# An antibody Fv against ribosomal protein bL28

The binder covers a mostly helical surface of large ribosomal subunit protein bL28 from Cytomitobacter. VH sits over a largely polar stretch in the middle of the target's sequence, while VL extends from there to the C-terminal helix and a neighbouring loop. Every structure and effect described here is computed, and none has been confirmed by experiment.

Target: MRICLVTGHRVQHGHNVSHANNKTKRLFLPNLHSKNVVSEIRKKEIKILISHRGERTMTKYGGFDQFLLNAKNRKLTVDAKEQKRKLQKYLKKQAKKA

Starting design: VH: QVQLQQSGADLVRPGASVKLSCTASGFDFTSHLMHWVKQRPEQGLEWIGRIVPGDGDTKYAPKFQDKATLTADTSSNTAYLQLSSLTSEDTAVYYCGRGYIISSWGQGTTLTVSS VL: DIVMTQSQKLMSTSVGDRVSITCKASQILNFNLAWYQQKPGQSPKPLIYLIAMRATGVPDRFTGSGSGTDFTLTINNVQSDDLADYFCLQTNGYPFTFGAGTKLELK

Here is the predicted structure of the unmutated complex.
């Protein structure tokens, strides 16, 4: 299942599958694309799946890293939570070096 | 290299409106937040608001919701701060800034409101 | 609104000293605490972001530390060029709010 990392928007199906309707089924794909986002903090490129709405949301937060830090945790996708964990671990490590 | 060039000093009368500008270069204007900050010697730095230039989305500090209007023109890479119903309290230096953490700052525009 | 308190309005120091400037937030922050330096007639210059990350070109003698609500900017081996105003900024949530600033001057 293809899911926008930022919004959680996923592939939509045109209808529920039924045995009477097998040949009329259509798969509707949202406008998702792969994007290499740069974590400015971690200095890493990270390939994510994202929609145009997801890009605007990320921009409103001020970029990928700030989206991860500022979005409410319960609203983050599983993949976004994993990236947030990596970012926070990195930031804690940098603070120890200071 | 990121540059934010602000409009020159302005002297205006009470009750008027003014529109300050901030022209950006060296980055993708549509993909970064643009902020405005007011500075007075006795009140320090005050965040006015920010705009997302690509879609015009704005956030304002409550103090400035009825005073300030933020706009952006993506064809000229220019952010604008309009201040209305000017009073002596609006006399200040105004800065534009780029990025969520305000990583780049313009040189500032001095606004003087005087009878 | 998150209130940022810099209780030290003015600090006097000598060249070579170690100085600590404090900033306290009215609620816990999510790493989004930055420090700026401002000299007379100039725009603020970023020093530290995300509590402890030095901005490009900032010397190692500037360090940021802290967590939760209590944050510190430390200047080791103070130079005359470091005499300036220092502000913290929280970007944890809107509206963004600055501390009132700490002026560092030479004894």
């Amino acid at each position: 299942m293809r899911i926008c990392l930022v919004t959680g928007h996923r592939v939509q199906h045109g209808h529920n599958v039924s045995h009477a309707n097998n040949k009329t089924k259509r798969l509707f794909l949202p406008n998702l694309h792969s994007k290499n986002v740069v974590s400015e903090i971690r200095k890493k490129e990270i390939k994510i799946l994202i929609s145009h709405r997801g890009e605007r949301t990320m921009t409103k937060y001020g970029g990928f890293d700030q989206f991860l830090l500022n979005a409410k945790n319960r609203k983050l996708t599983v993949d976004a939570k994993e990236q947030k964990r990596k970012l926070q671990k990195y930031l804690k490590k940098q603070a120890k070096k200071a | 290299q990121v540059q934010l060039q602000q409009s020159g000093a302005d002297l205006v009368r009470p009750g008027a409106s003014v529109k300050l500008s901030c022209t950006a270069s060296g980055f993708d204007f549509t993909s970064h937040l643009m902020h405005w900050v007011k500075q007075r010697p006795e009140q320090g730095l005050e965040w006015i608001g920010r705009i997302v230039p690509g879609d015009g989305d704005t956030k304002y500090a409550p103090k400035f919701q009825d005073k300030a209007t933020l706009t952006a023109d993506t064809s000229s890479n220019t952010a604008y701060l309009q201040l209305s119903s000017l009073t002596s309290e609006d006399t200040a230096v105004y800065y534009c800034g780029r990025g969520y953490i305000i990583s780049s700052w313009g040189q500032g525009t001095t606004l003087t409101v005087s009878s | 609104d998150i209130v940022m308190t810099q209780s030290q309005k003015l600090m006097s120091t000598s060249v070579g000293d170690r100085v600590s400037i404090t900033c306290k937030a009215s609620q816990i922050l999510n790493f989004n605490l930055a420090w700026y330096q401002q000299k007379p007639g100039q725009s603020p210059k970023p020093l530290i972001y995300l509590i402890a990350m030095r901005a490009t070109g900032v010397p190692d003698r500037f360090t940021g530390s802290g967590s939760g609500t209590d944050f510190t900017l430390t200047i080791n081996n103070v130079q005359s060029d470091d005499l300036a105003d220092y502000f913290c900024l929280q970007t944890n949530g809107y509206p963004f709010t600055f501390g009132a600033g700490t002026k560092l001057e030479l004894k």

Numbering is sequential along each chain. Binder residues carry a VH or VL label, and unlabelled residues belong to the target. Each step mutates the parent, the best design so far, and is compared with it.

## Step 1: VH Y100F / VL Y94F

VH Tyr100, in CDR-H3, lies against Tyr61, Gly62, Gln66 and Asn70 and hydrogen-bonds to Asn70. VL Tyr94, in CDR-L3, grazes Lys60. Predicted affinity falls with the two phenylalanines. VH Phe100 keeps only Gly62 and Gln66, and VL Phe94 has no stable contact, so either missing hydroxyl may matter.

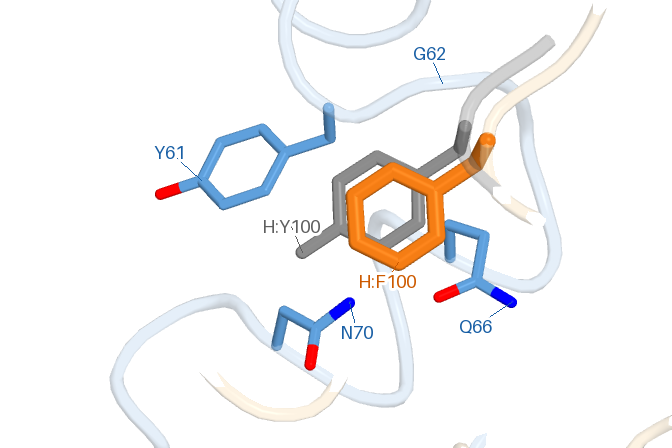
VH Y100F, with the old side chain gray, the new one orange, and target Tyr61, Gly62, Gln66 and Asn70 blue. Throughout, dashed lines are the polar contacts of just the one model drawn; a bond that most other predictions lack is treated as absent in the text.

## Step 2: VH Y100Q / VL N32Q

Glutamine replaces both VH Tyr100 and VL Asn32, a CDR-L1 residue hydrogen-bonded to Gln66 and Asn70. Predicted affinity is about level, and the parent stays. VL Gln32 keeps both bonds, while VH Gln100 rests on Gln66 alone, suggesting that a ring is not essential there.

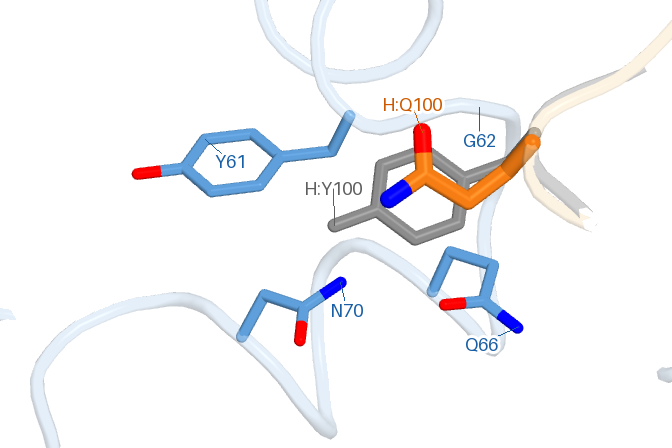
VH Y100Q beside target Tyr61, Gly62, Gln66 and Asn70.

## Step 3: VH Y100N / VL N92Q

VH Tyr100 becomes a short amide, and VL Asn92, which brushes Asn70 from CDR-L3, lengthens. The pair comes out behind in the prediction. VH Asn100 touches Gly62 and bonds to Gln66 but seems too short to reach Asn70. VL Gln92 makes no lasting contact.

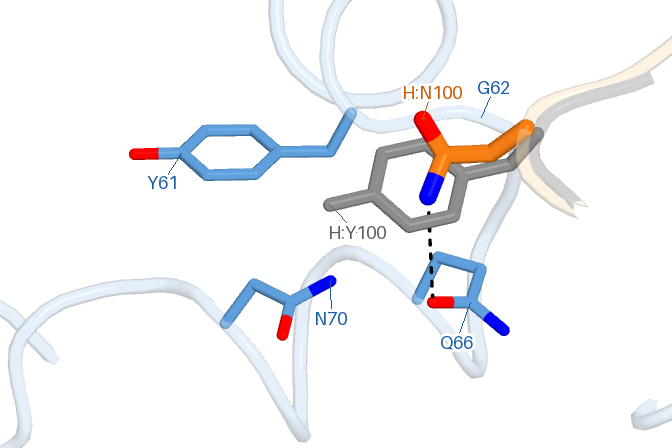
VH Y100N with target Tyr61, Gly62, Gln66 and Asn70.

## Step 4: VH Y100F / VL Y49A

VH Tyr100 loses its hydroxyl, and framework residue VL Tyr49, which leans on Ile41, loses its ring. Predicted affinity falls. VH Phe100 retains the tyrosine's packing without the Asn70 bond. VL Ala49 leaves Ile41, and VL Met53 shifts there from Gln94. Either the lost bond or the rearranged packing could be responsible.

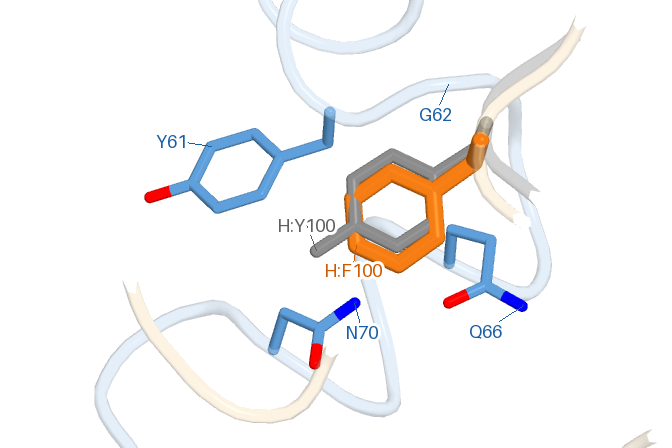
VH Y100F among target Tyr61, Gly62, Gln66 and Asn70.

## Step 5: VH L33I / VH I101L

VH Leu33, in CDR-H1, rests on Gly62, and VH Ile101, in CDR-H3, skims Gln66. Swapping these isomers puts the design behind in the prediction. VH Leu101 settles against Gln66, but VH Ile33 only grazes Lys60 and Tyr61, and VH Asp57 stops packing against Lys60. Branching nearer the backbone may fit poorly at VH position 33.

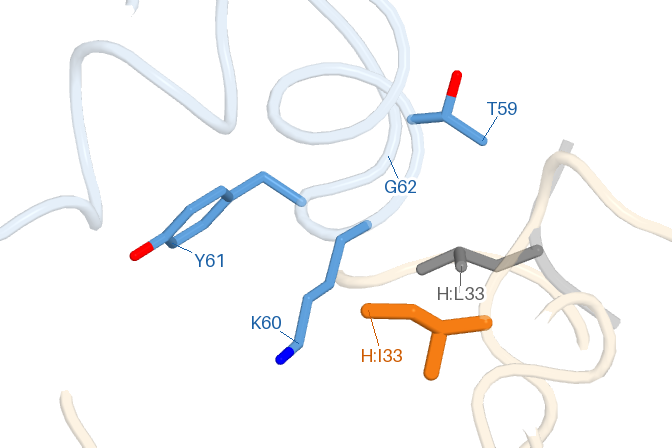
VH L33I near target Thr59, Lys60, Tyr61 and Gly62.

## Step 6: VH S31K / VL N92R

Two peripheral residues turn positive: VH Ser31, which just reaches Thr59 from CDR-H1, and VL Asn92, at the edge of Asn70. Predicted affinity rises, and both mutations enter the parent. The new side chains touch the same residues just as lightly, so the contacts do not explain the gain.

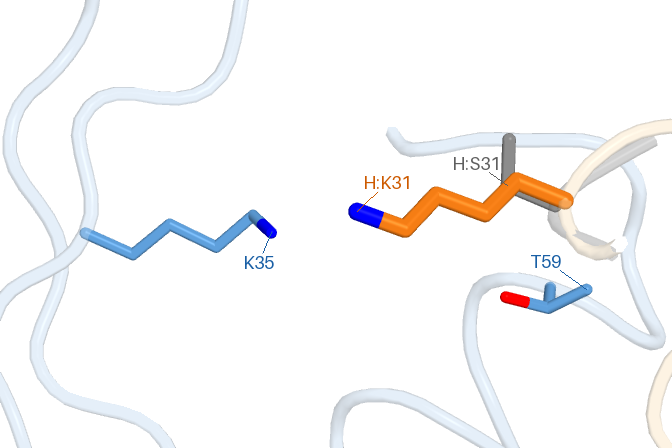
VH S31K with target Lys35 and Thr59.

## Step 7: VH Y100W / VL Y94P

In this parent, VH Tyr100 contacts Gly62 and Gln66 and bonds to Asn70, while VL Tyr94 has no regular partner. With tryptophan and proline, the design comes out behind in the prediction. VH Trp100 adds Tyr61 and bonds to Gln66 instead of Asn70, and VL Met53 loses Gln94. The bulky ring may fit awkwardly, or proline may distort CDR-L3.

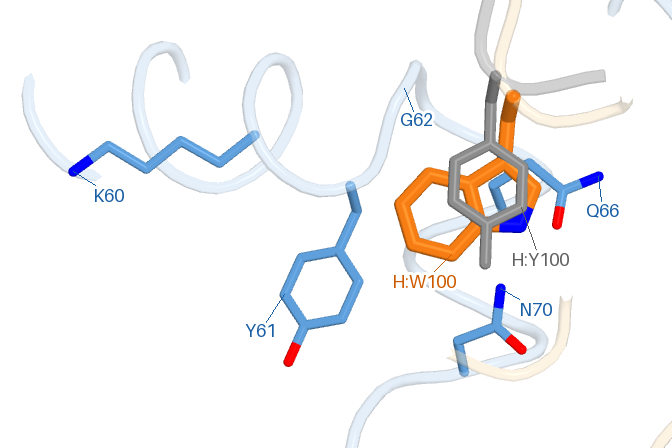
VH Y100W beside target Lys60, Tyr61, Gly62, Gln66 and Asn70.

## Step 8: VH R50W / VH Y100S

VH Arg50, which brushes Lys60 from CDR-H2, becomes tryptophan, and the Asn70-bonded VH Tyr100 shrinks to serine. Predicted affinity falls sharply. VH Ser100 bonds to the Gly62 backbone, and VH Trp50 remains marginal. VH Val52 loses Lys60, while VL Asn30 and VL Asn32 lose their bonds to Asn70 and Gln66 respectively, suggesting a disturbance across both chains.

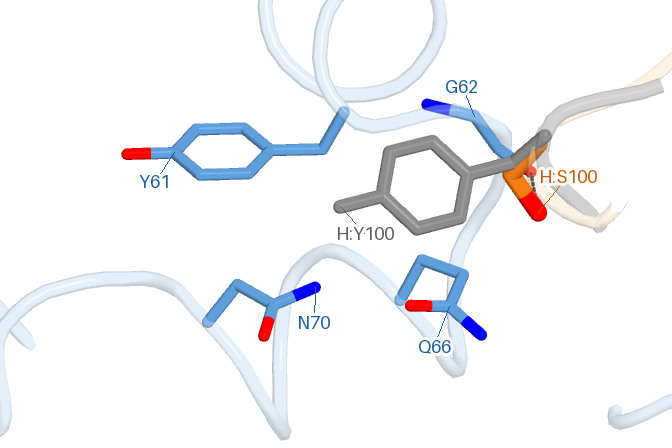
VH Y100S with target Tyr61, Gly62, Gln66 and Asn70.

## Step 9: VH V52L / VH Y100R

Leucine replaces VH Val52, which meets Lys60 from CDR-H2, and arginine takes the place of VH Tyr100 beside Gly62, Gln66 and Asn70. This design comes out ahead in the prediction and becomes the parent. VH Leu52 spans Thr59 and Lys60. VH Arg100 lies along Gln66 and Asn70 and hydrogen-bonds to the Tyr61 backbone. Extra reach plausibly helps at both sites, with arginine offering a donor on a flexible stalk, but the contributions cannot be separated.

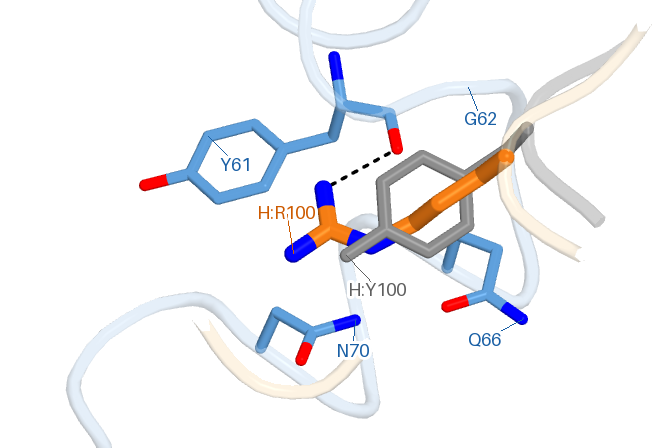
VH Y100R among target Tyr61, Gly62, Gln66 and Asn70.

## Step 10: VL N32R / VL Y49L

VL Asn32 bonds to Gln66 and Asn70, whereas VL Tyr49 no longer holds a contact. With arginine and leucine in their places, predicted affinity falls steeply. No reliable arrangement of the complex emerges, so new contacts cannot be read. One possibility is that arginine crowds a site suited to an amide.

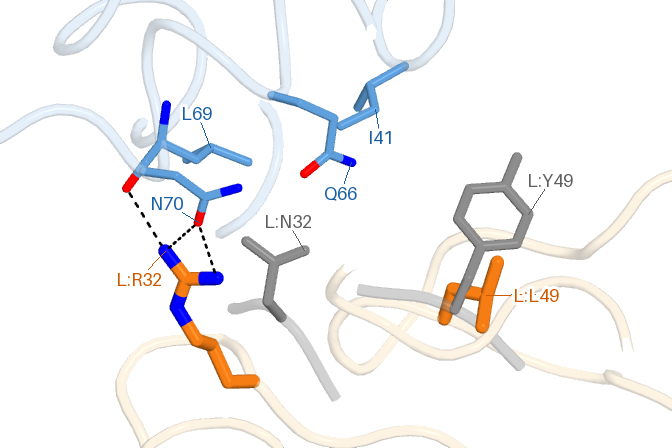
VL N32R / VL Y49L near target Ile41, Gln66, Leu69 and Asn70.

## Step 11: VH D57E / VH R100F

VH Asp57, salt-bridged to Lys60 from CDR-H2, lengthens, and phenylalanine replaces the Tyr61-bonded VH Arg100. The variant comes out far behind in the prediction. VH Glu57 preserves the bridge. VH Phe100 still meets Gln66 and Asn70 but cannot bond to Tyr61, and VL bonds to Leu69 and Gln66 disappear. Losing arginine is the likelier cause, though it is not isolated.

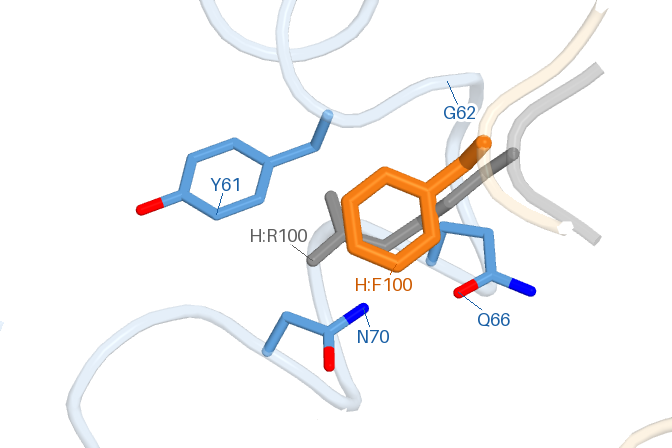
VH R100F beside target Tyr61, Gly62, Gln66 and Asn70.

## Step 12: VL N30D / VL Y49Q

VL Asn30, which bonds to the Leu69 backbone from CDR-L1, turns acidic, and the disengaged VL Tyr49 becomes glutamine. Predicted affinity hardly moves, so the parent is retained. Neither new residue holds a contact, and VL Asn32 loses its Gln66 bond as VH Ile101 packs there. The lost bonds appear dispensable or compensated.

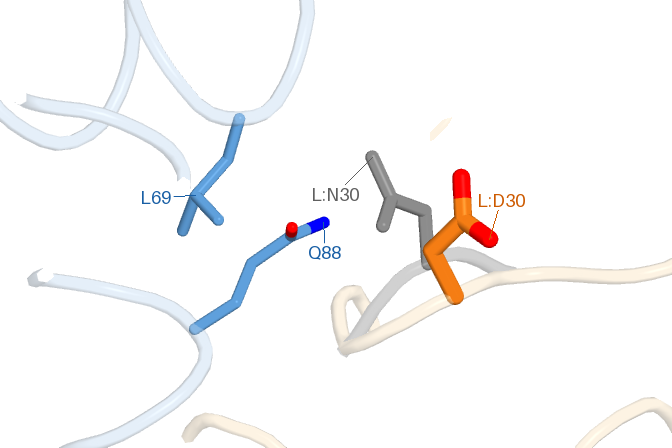
VL N30D with target Leu69 and Gln88.

## Step 13: VH D57Q / VL F31L

These mutations remove the charge of VH Asp57, paired with Lys60, and the CDR-L1 ring of VL Phe31, which covers Gln88, Leu91 and Lys92. A large fall in predicted affinity follows, and the binder's placement becomes uncertain. Weakening an anchor on each chain could explain it, although either loss might suffice.

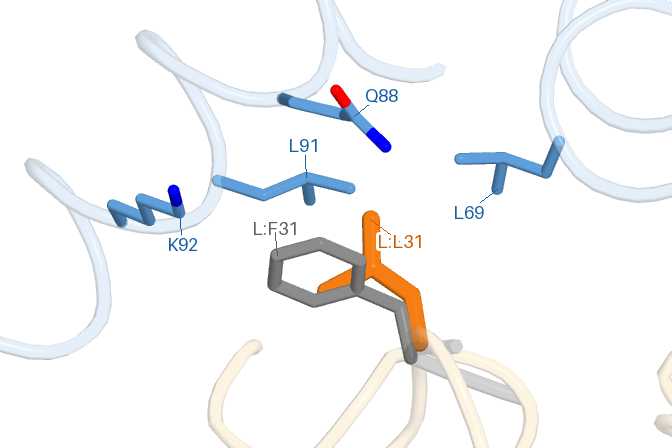
VL F31L, laid onto the parent's pose, with target Leu69, Gln88, Leu91 and Lys92.

## Step 14: VH G99K / VL N30G

VH Gly99, without a stable contact in CDR-H3, gains a lysine side chain, while VL Asn30 gives up the amide bonded to Leu69. Predicted affinity rises, and both mutations are kept. VH Lys99 forms a salt bridge with Glu40. VL Gly30 disengages and VL Asn32 loses its Gln66 bond, but VH Ile101 now meets Gln66 and VL Leu50 reaches Leu69. The new charge pair is a likely contributor, and glycine may also let the interface settle.

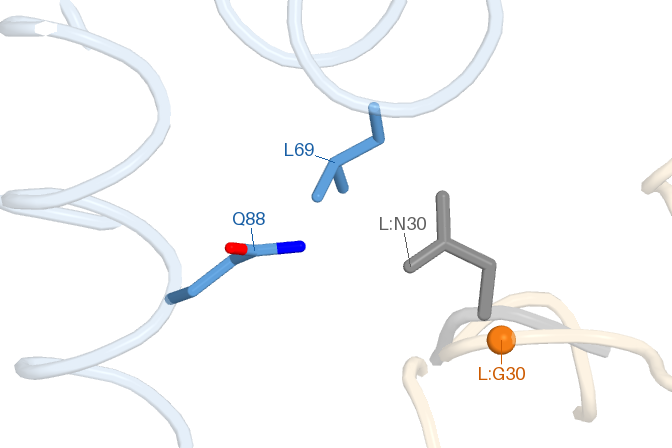
VL N30G beside target Leu69 and Gln88.

## Step 15: VH R100A / VL T91S

Two side chains are trimmed: VH Arg100, which engages Tyr61, Gln66 and Asn70, and VL Thr91, which skims Asn70 from CDR-L3. The result comes out behind in the prediction. VH Ala100 touches Gly62 and Gln66, and VL Ser91 remains marginal. Losing arginine's hold on Tyr61 and Asn70 probably accounts for the drop.

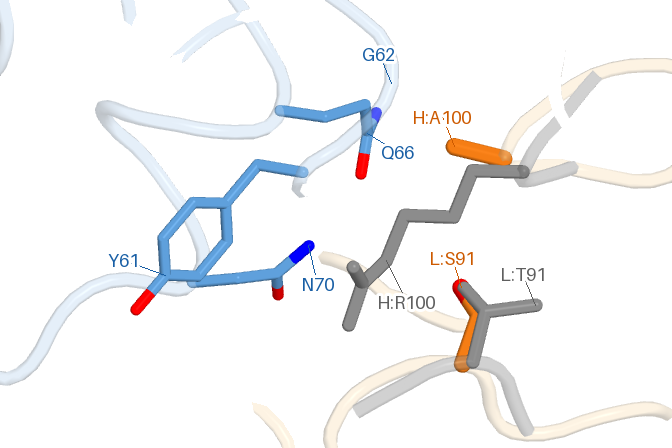
VH R100A / VL T91S with target Tyr61, Gly62, Gln66 and Asn70.

## The design with VH S31K/V52L/G99K/Y100R and VL N30G/N92R

The best design is the one from step 14. It comes out far ahead of the start in the prediction, with a confidently modelled interface.

Final design: VH: QVQLQQSGADLVRPGASVKLSCTASGFDFTKHLMHWVKQRPEQGLEWIGRILPGDGDTKYAPKFQDKATLTADTSSNTAYLQLSSLTSEDTAVYYCGRKRIISSWGQGTTLTVSS VL: DIVMTQSQKLMSTSVGDRVSITCKASQILGFNLAWYQQKPGQSPKPLIYLIAMRATGVPDRFTGSGSGTDFTLTINNVQSDDLADYFCLQTRGYPFTFGAGTKLELK

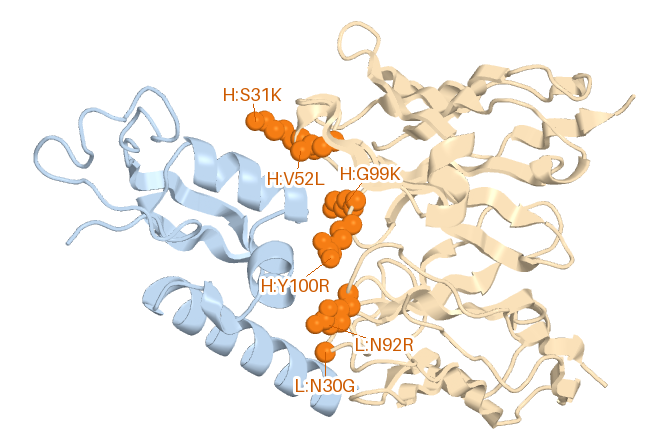
The final complex, with the target pale blue, the binder pale orange and side chains changed from the start as orange spheres.

## What this target wants

The predictions favor complementary charges on VH: VH Asp55 and VH Asp57 around Lys60, and VH Lys99 opposite Glu40. VH Leu52 adds packing against Thr59 and Lys60. At VH position 100, facing Tyr61, Gln66 and Asn70, they favor a long side chain with a polar tip, with arginine in the best design and tyrosine or glutamine workable earlier.

On VL, the favored surface is mostly hydrophobic. VL Phe31 and the CDR-L2 residues VL Leu50, VL Ala52 and VL Met53 cover the helix around Leu91, while an amide at VL position 32 bonds to Asn70. VL position 30 appears not to need a side chain.

The predictions argue against short side chains, phenylalanine or tryptophan at VH position 100, arginine at VL position 32, and removing the VH Asp57 charge together with the VL Phe31 ring. Because every step pairs two mutations, each single-position preference remains an inference.